A loop glutamate lies amid the binding site of the target, a FeoA domain protein from Veillonellaceae. The binder is a nanobody, numbered sequentially rather than by an antibody scheme. Every structure and effect on binding here is computed, not measured.

Target: MPLSMLQRGESGVVKSIHGKQKDIRHLADLGVVVGATVKAVNEIEGNIIIEVKGSRLAMNKIMANRIILDV

Starting nanobody: QVQLQESGGGLVQPGGSLRLSCAASGFTVSSYSMGWVRQAPGEGREWVSAINASGSETYYADSVKGRFTIARDNVKNTLYLLMDSLKSDDTAVYYCARRREMRGGEGPYKFYWGQGTQVTVSS

Backbone model:
């Protein structure tokens, strides 16, 4: 399931990340990698706020839709 | 209570088409995120397609984009997976899934699952 479909309080484990290589590398620098646990914290103005490795970050739903969580 | 009944699987030649159905009871299909997961022999489960409750967002695995379509019929309370241009790599058991609500607080996301329907694509 894509990360964009998480509801507040839900978490999942990243299985795959799709898109341009530069975007995949940028996410990795922020801790969003295969095997990482991500939690949906909130949604603000069409952006999803997630928590990963104890830090919070915002992303738009297009980017979140490219992050696929494990079943 | 919550029940998901898949049907429509079968044996088909490469290039063929199938429509999978997931009849839902105990809830309304438009009220929850739902999707299709498949598991091929000797492999882990993978998301094939998903749709959020409002229907405004859909997901397709890269391996099925342009060939598969997820759809809902709110009158029949049924989720569909329309599969075209089937390949041998699509051979798997296909499961319907509905988002399971959190009882409160935080935790891993979870789903209710059906029993699965076998799709076999063989030359």
């Amino acid at each position: 399931m894509p990360l964009s479909m998480l509801q507040r309080g839900e978490s999942g484990v990243v299985k795959s990340i799709h898109g341009k290589q530069k975007d995949i590398r940028h996410l990795a620098d922020l801790g969003v990698v295969v095997g990482a646990t991500v939690k949906a914290v909130n949604e603000i103005e069409g952006n999803i706020i997630i928590e990963v490795k104890g830090s919070r970050l915002a992303m738009n739903k297009i980017m979140a839709n490219r992050i696929i969580l494990d079943v | 209570q919550v029940q998901l009944q898949e049907s429509g699987g079968g044996l088909v030649q490469p290039g063929g088409s199938l429509r999978l159905s997931c009849a839902a009871s105990g809830f309304t299909v438009s009220s929850y995120s739902m999707g299709w997961v498949r598991q091929a022999p000797g492999e882990g489960r993978e998301w094939v397609s998903a749709i959020n409750a409002s229907g405004s967002e859909t997901y397709y695995a890269d391996s099925v984009k342009g060939r598969f379509t997820i759809a809902r019929d709110n009158v029949k309370n049924t989720l569909y997976l329309l599969m075209d241009s089937l390949k041998s790599d699509d051979t798997a058991v296909y499961y319907c899934a509905r988002r399971r609500e959190m009882r409160g607080g935080e935790g891993p996301y979870k789903f209710y699952w059906g029993q699965g329907t076998q799709v076999t694509v063989s030359s």

Each design mutates the reference, meaning the best nanobody so far.

## Design 1

In CDR3, Arg99 forms a salt bridge with target Glu10, and Glu106 with target Lys39. Would Arg99→Lys with Glu106→Arg make the binder better?

Result: Probably not; it looks worse. No reliable pose emerges. Lysine may not reproduce arginine's hydrogen bonds, and Arg106 may repel target Lys39.

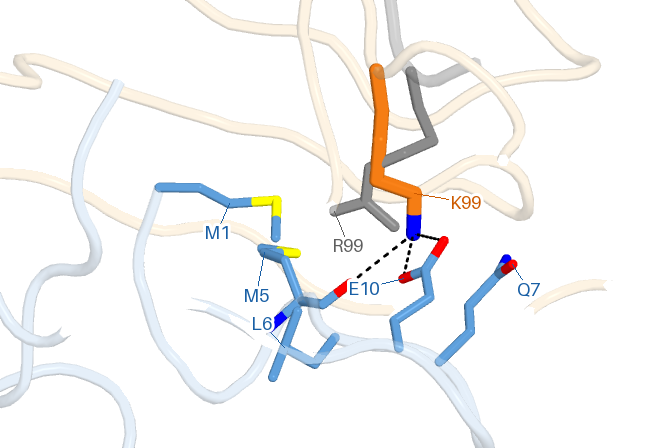
Arg99→Lys, with the old side chain gray, the new orange, and target residues, including Met5 and Glu10, blue. These views use one predicted model apiece and draw its polar contacts as dashes; a bond that most other predictions lack is treated as absent in the text.

## Design 2

CDR2's Glu57 hydrogen-bonds to target Ser4 and pairs with target Lys61, while Gly105 grazes target Gly9. How does Glu57→Asn with Gly105→Ser stack up against the reference?

Result: Behind it in predicted binding. The pose is uncertain, but losing the salt bridge could contribute.

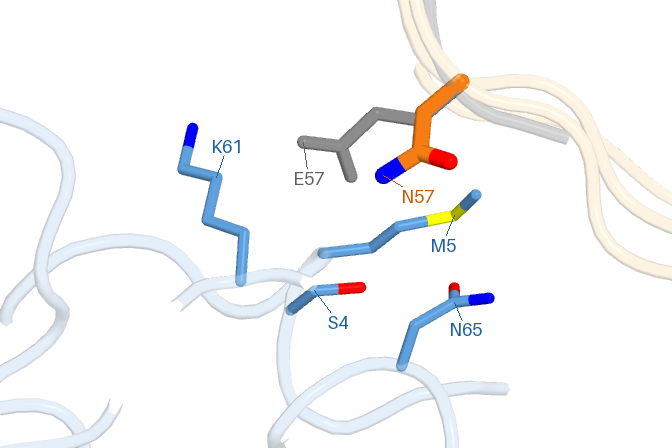
Glu57→Asn, overlaid on the reference pose, near target Ser4 and Lys61.

## Design 3

CDR2's Thr58 brushes target Met5 and Asn65, and CDR3's Met102 rests against target Glu10. Does Thr58→Ile with Met102→Leu render the binder less effective?

Result: No, it is predicted to be more effective, and becomes the reference. Ile58 only brushes target Met5 and Leu102 still meets target Glu10, leaving the gain unexplained.

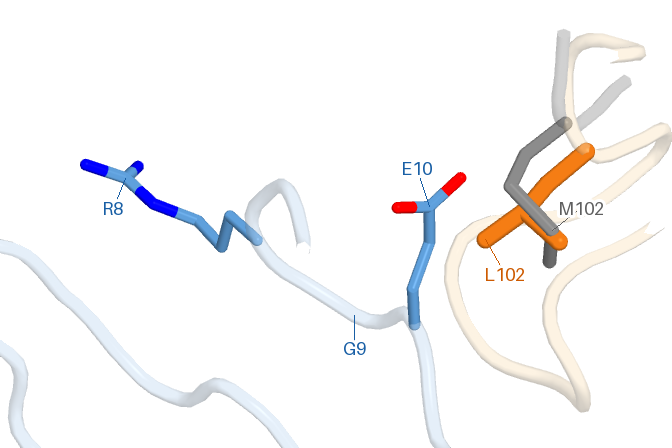
Met102→Leu near target Arg8, Gly9 and Glu10.

## Design 4

Leu102 lies against target Glu10, and Gly107's backbone hydrogen-bonds to target Gly9 and Ser11. Would skipping Leu102→Pro with Gly107→Tyr mean missing a better binder?

Result: No; predicted binding declines sharply. No dependable pose is found. Proline's rigidity or tyrosine's bulk may distort CDR3 where the backbones meet.

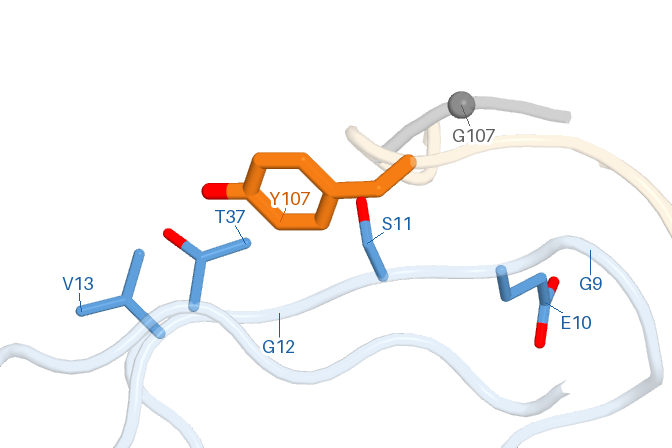
Gly107→Tyr, overlaid on the reference pose, near target Gly9 and Ser11.

## Design 5

CDR2's Tyr59 contacts target Pro2 and Ile68. CDR3's Tyr109 contacts target Met1, Leu6, Glu10 and Leu69, and hydrogen-bonds to the target backbone at Ser11 and Asp70. Would Tyr59→Trp with Tyr109→Ile improve the binder?

Result: Probably, yes, and both are carried forward. Trp59 adds packing against target Asn65 and a hydrogen bond to its backbone. Ile109 gives up target Leu69 and Asp70, and Glu57 loses its bond to target Ser4. Either new side chain may fit better.

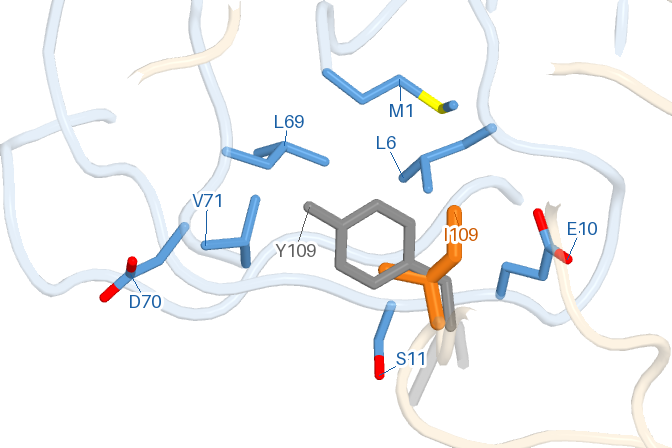
Tyr109→Ile near target Met1, Leu6 and Leu69.

## Design 6

Leu102 touches target Glu10, while Pro108 skims target Ser11. How does Leu102→Asp with Pro108→His compare with the reference?

Result: Behind it in modelled binding. His108 gains a backbone hydrogen bond to target Ser11 and contact with target Gly12, but Asp102 holds no lasting contact, perhaps repelled by target Glu10.

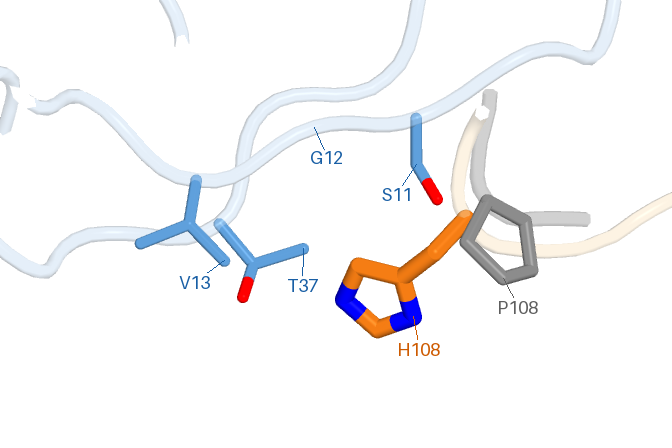
Pro108→His near target Ser11 and Gly12.

## Design 7

Ser33, in CDR1, makes no consistent contact with the target. Does Ser33→Leu weaken the binder?

Result: No, it is predicted to bind far better, and becomes the reference. Leu33 packs against target Met5, and Ile109 now reaches target Val71. Leucine probably covers nonpolar methionine surface that the short, polar serine cannot.

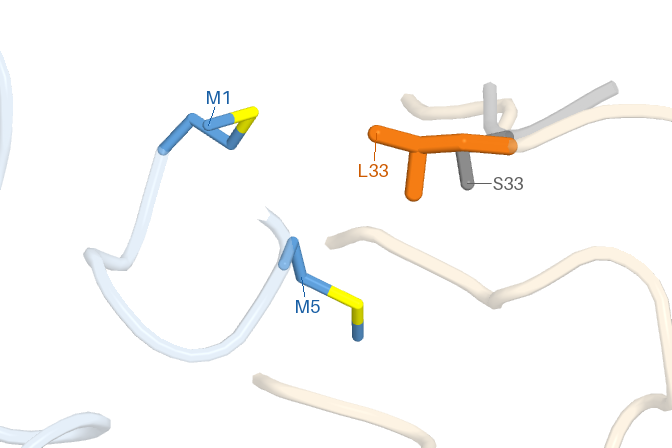
Ser33→Leu near target Met1 and Met5.

## Design 8

Ile109 sits among target Met1, Leu6, Glu10 and Val71, its backbone bonded to target Ser11. Would dropping Ile109→Val from the panel forfeit a better binder?

Result: No; it is expected to bind about the same, so Ile109 stays. Valine keeps these contacts, suggesting that isoleucine's extra carbon adds little.

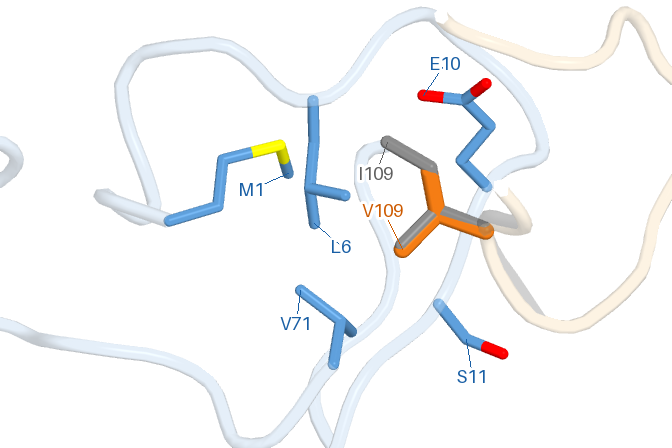
Ile109→Val near target Met1, Leu6 and Val71.

## Design 9

Leu33 covers target Met5, and Trp59 spans target Pro2, Asn65 and Ile68. Would Leu33→Trp with Trp59→Lys make the binder better?

Result: Probably not; it looks far worse. Trp33 still meets target Met5. Lys59 hydrogen-bonds to target Ser4 and Asn65 but leaves target Ile68, while Arg99 and Leu102 lose their packing against target Glu10. Crowding at 33 or the missing ring at 59 could be responsible.

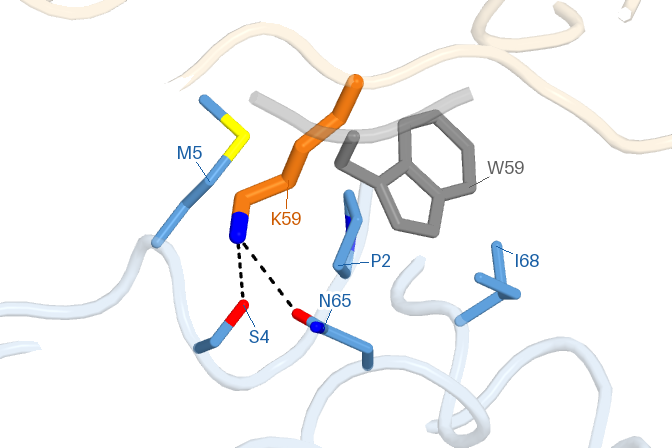
Trp59→Lys near target Pro2, Ser4 and Asn65.

## Design 10

Trp59 both packs against and hydrogen-bonds to target Asn65, while Gly105 grazes target Arg8 and Gly9. How does Trp59→His with Gly105→Asn stack up against the reference?

Result: Roughly level in predicted binding, so the reference stands. His59 retains only target Pro2, and Asn105 stays peripheral. The contacts do not explain why the losses cost so little.

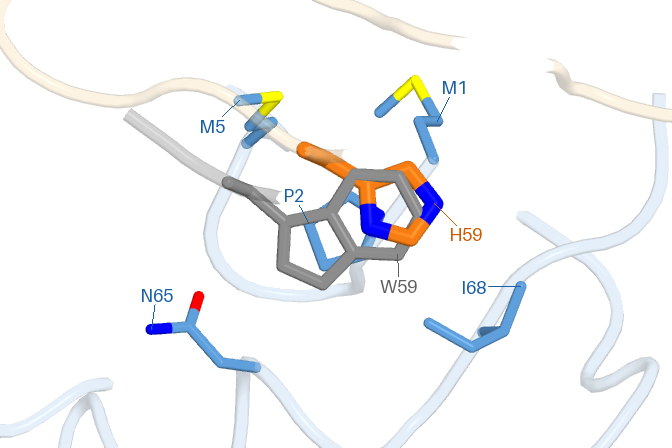
Trp59→His near target Pro2, Asn65 and Ile68.

## Design 11

Leu33 leans on target Met5, and Trp59 on target Pro2, Asn65 and Ile68. Does Leu33→Val with Trp59→Tyr render the binder less effective?

Result: Yes, it is predicted to be far less effective. Val33 still reaches target Met5, while Tyr59 loses target Asn65. Design 10 tolerates that loss, which casts suspicion on the shorter valine, though neither mutation is tested alone.

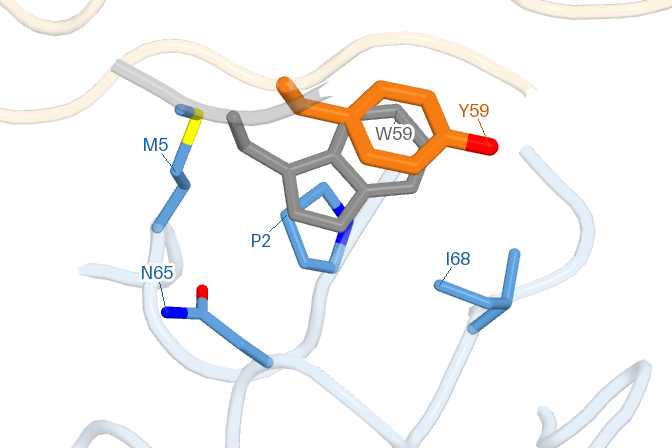
Trp59→Tyr near target Pro2, Asn65 and Ile68.

## Design 12

Ile58 skims target Met5. Arg99 hydrogen-bonds to that residue's backbone, contacts target Gln7 and pairs with target Glu10. Would omitting Ile58→Leu with Arg99→Ser mean missing a better binder?

Result: No; computed binding falls steeply. Leu58 remains marginal, Ser99 has no stable partner, and Leu102 and Glu106 lose packing against target Glu10 and Gly9, respectively. Losing arginine is the likelier cause.

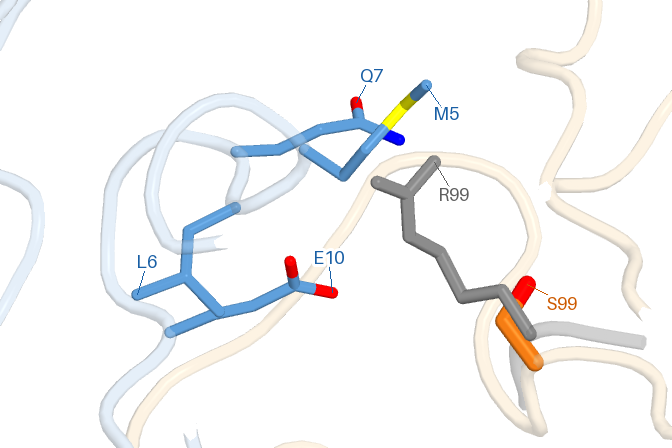
Arg99→Ser near target Met5, Gln7 and Glu10.

## Design 13

Arg99 links target Glu10 with the backbone of target Met5. Would Arg99→Thr alone improve the binder?

Result: Probably not; it looks far worse. Thr99 engages neither, and Leu102, Glu106 and Ile109 each lose some packing. The long, positive side chain apparently helps seat the rest of CDR3.

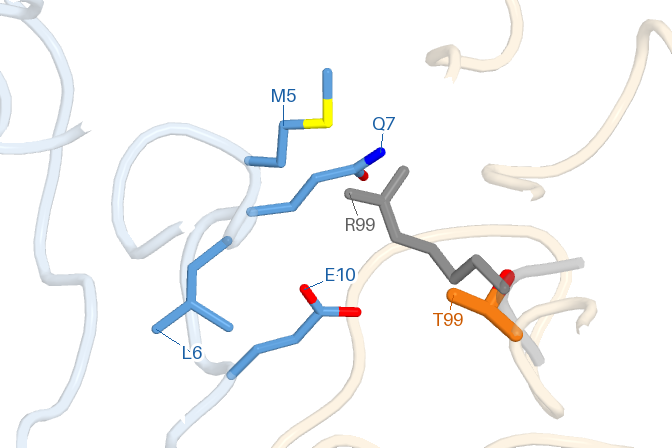
Arg99→Thr near target Met5, Gln7 and Glu10.

## Design 14

Glu106 rests on target Gly9 and forms a salt bridge with target Lys39. Where does Glu106→Gly stand against the reference?

Result: Behind it in predicted binding. Gly106 merely brushes target Gly9, and packing around target Glu10 thins. A new backbone hydrogen bond from Gly104 to target Gln7 seems insufficient to replace the charge pair.

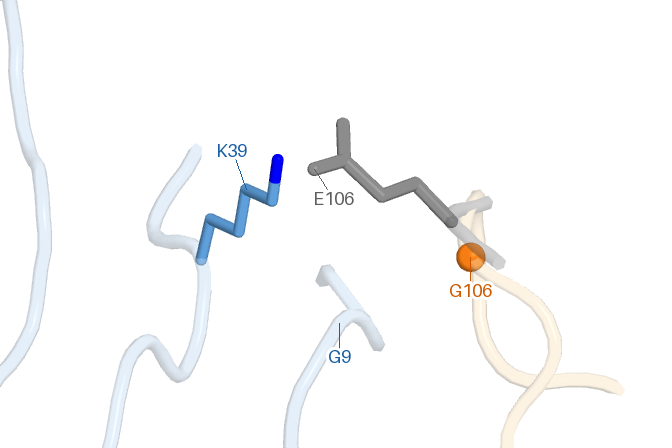
Glu106→Gly near target Gly9 and Lys39.

## Design 15

Ile109 nestles against target Met1, Leu6, Glu10 and Val71. Does Ile109→Asp weaken the binder?

Result: Yes, predicted binding is far weaker. No trustworthy pose emerges. A negative charge is probably costly among nonpolar side chains and beside target Glu10.

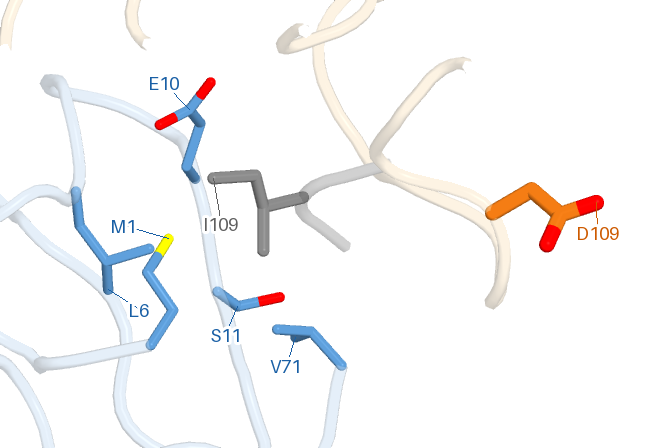
Ile109→Asp, overlaid on the reference pose, near target Leu6 and Glu10.

## Design 16

Arg99 offers target Glu10 a positive partner. Would passing over Arg99→Asn forfeit a better binder?

Result: No; expected binding drops greatly. The pose is unresolved, but asparagine presumably lacks both the reach and the charge needed.

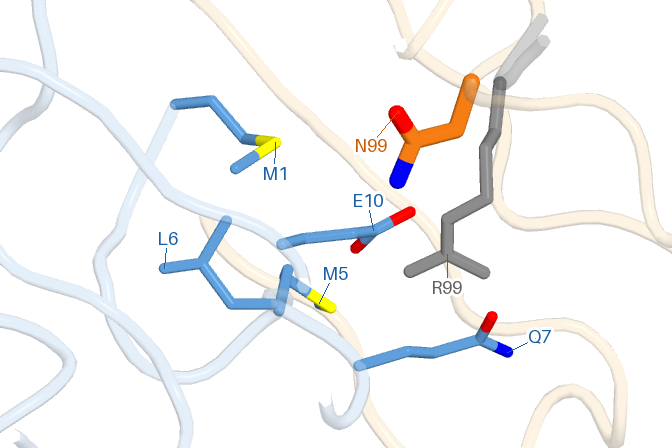
Arg99→Asn, overlaid on the reference pose, near target Met5 and Glu10.

## Design 17

Arg99 extends to target Met5, Gln7 and Glu10. Would Arg99→Gln make the binder better?

Result: Probably not; it looks far worse. Gln99 hydrogen-bonds to target Glu10 but loses the salt bridge and the other contacts. A neutral hydrogen bond appears to be a poor substitute.

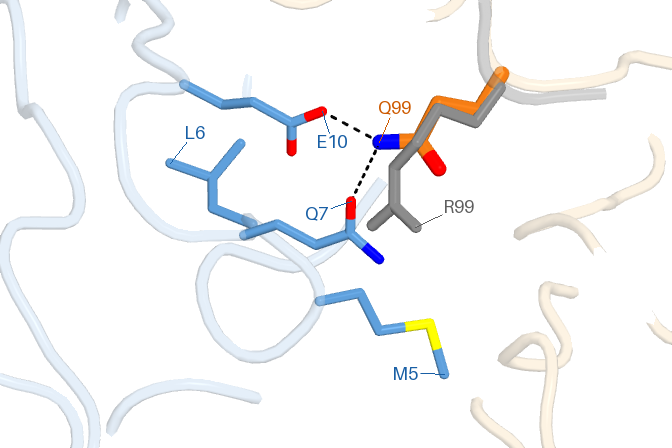
Arg99→Gln near target Met5, Gln7 and Glu10.

## What the predictions favor

Design 7 is best overall, with a confidently modelled interface and far better predicted binding than the start. It carries Ser33→Leu, Thr58→Ile, Tyr59→Trp, Met102→Leu and Tyr109→Ile.

Final nanobody: QVQLQESGGGLVQPGGSLRLSCAASGFTVSSYLMGWVRQAPGEGREWVSAINASGSEIWYADSVKGRFTIARDNVKNTLYLLMDSLKSDDTAVYYCARRRELRGGEGPIKFYWGQGTQVTVSS

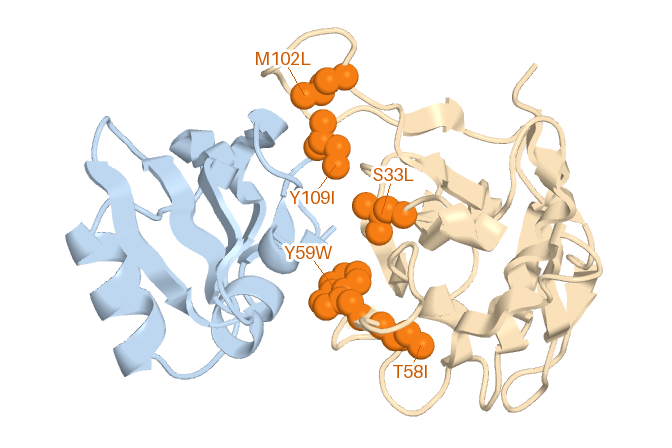
The final complex, target pale blue and binder pale orange, with side chains that differ from the start as orange spheres.

The predictions favor arginine at binder position 99, facing target Glu10, and glutamate at 106, facing target Lys39. They also favor nonpolar packing: leucine at 33 against target Met5, and isoleucine or valine at 109 against target Met1, Leu6 and Val71. Paired mutations give more tentative support to an aromatic ring at 59, glutamate at 57, leucine at 102 and glycine at 107, where the backbones pair.

They argue against replacing the binder's Arg99, removing its charge at 106, or placing aspartate at 109 and perhaps 102, close to the target's glutamate.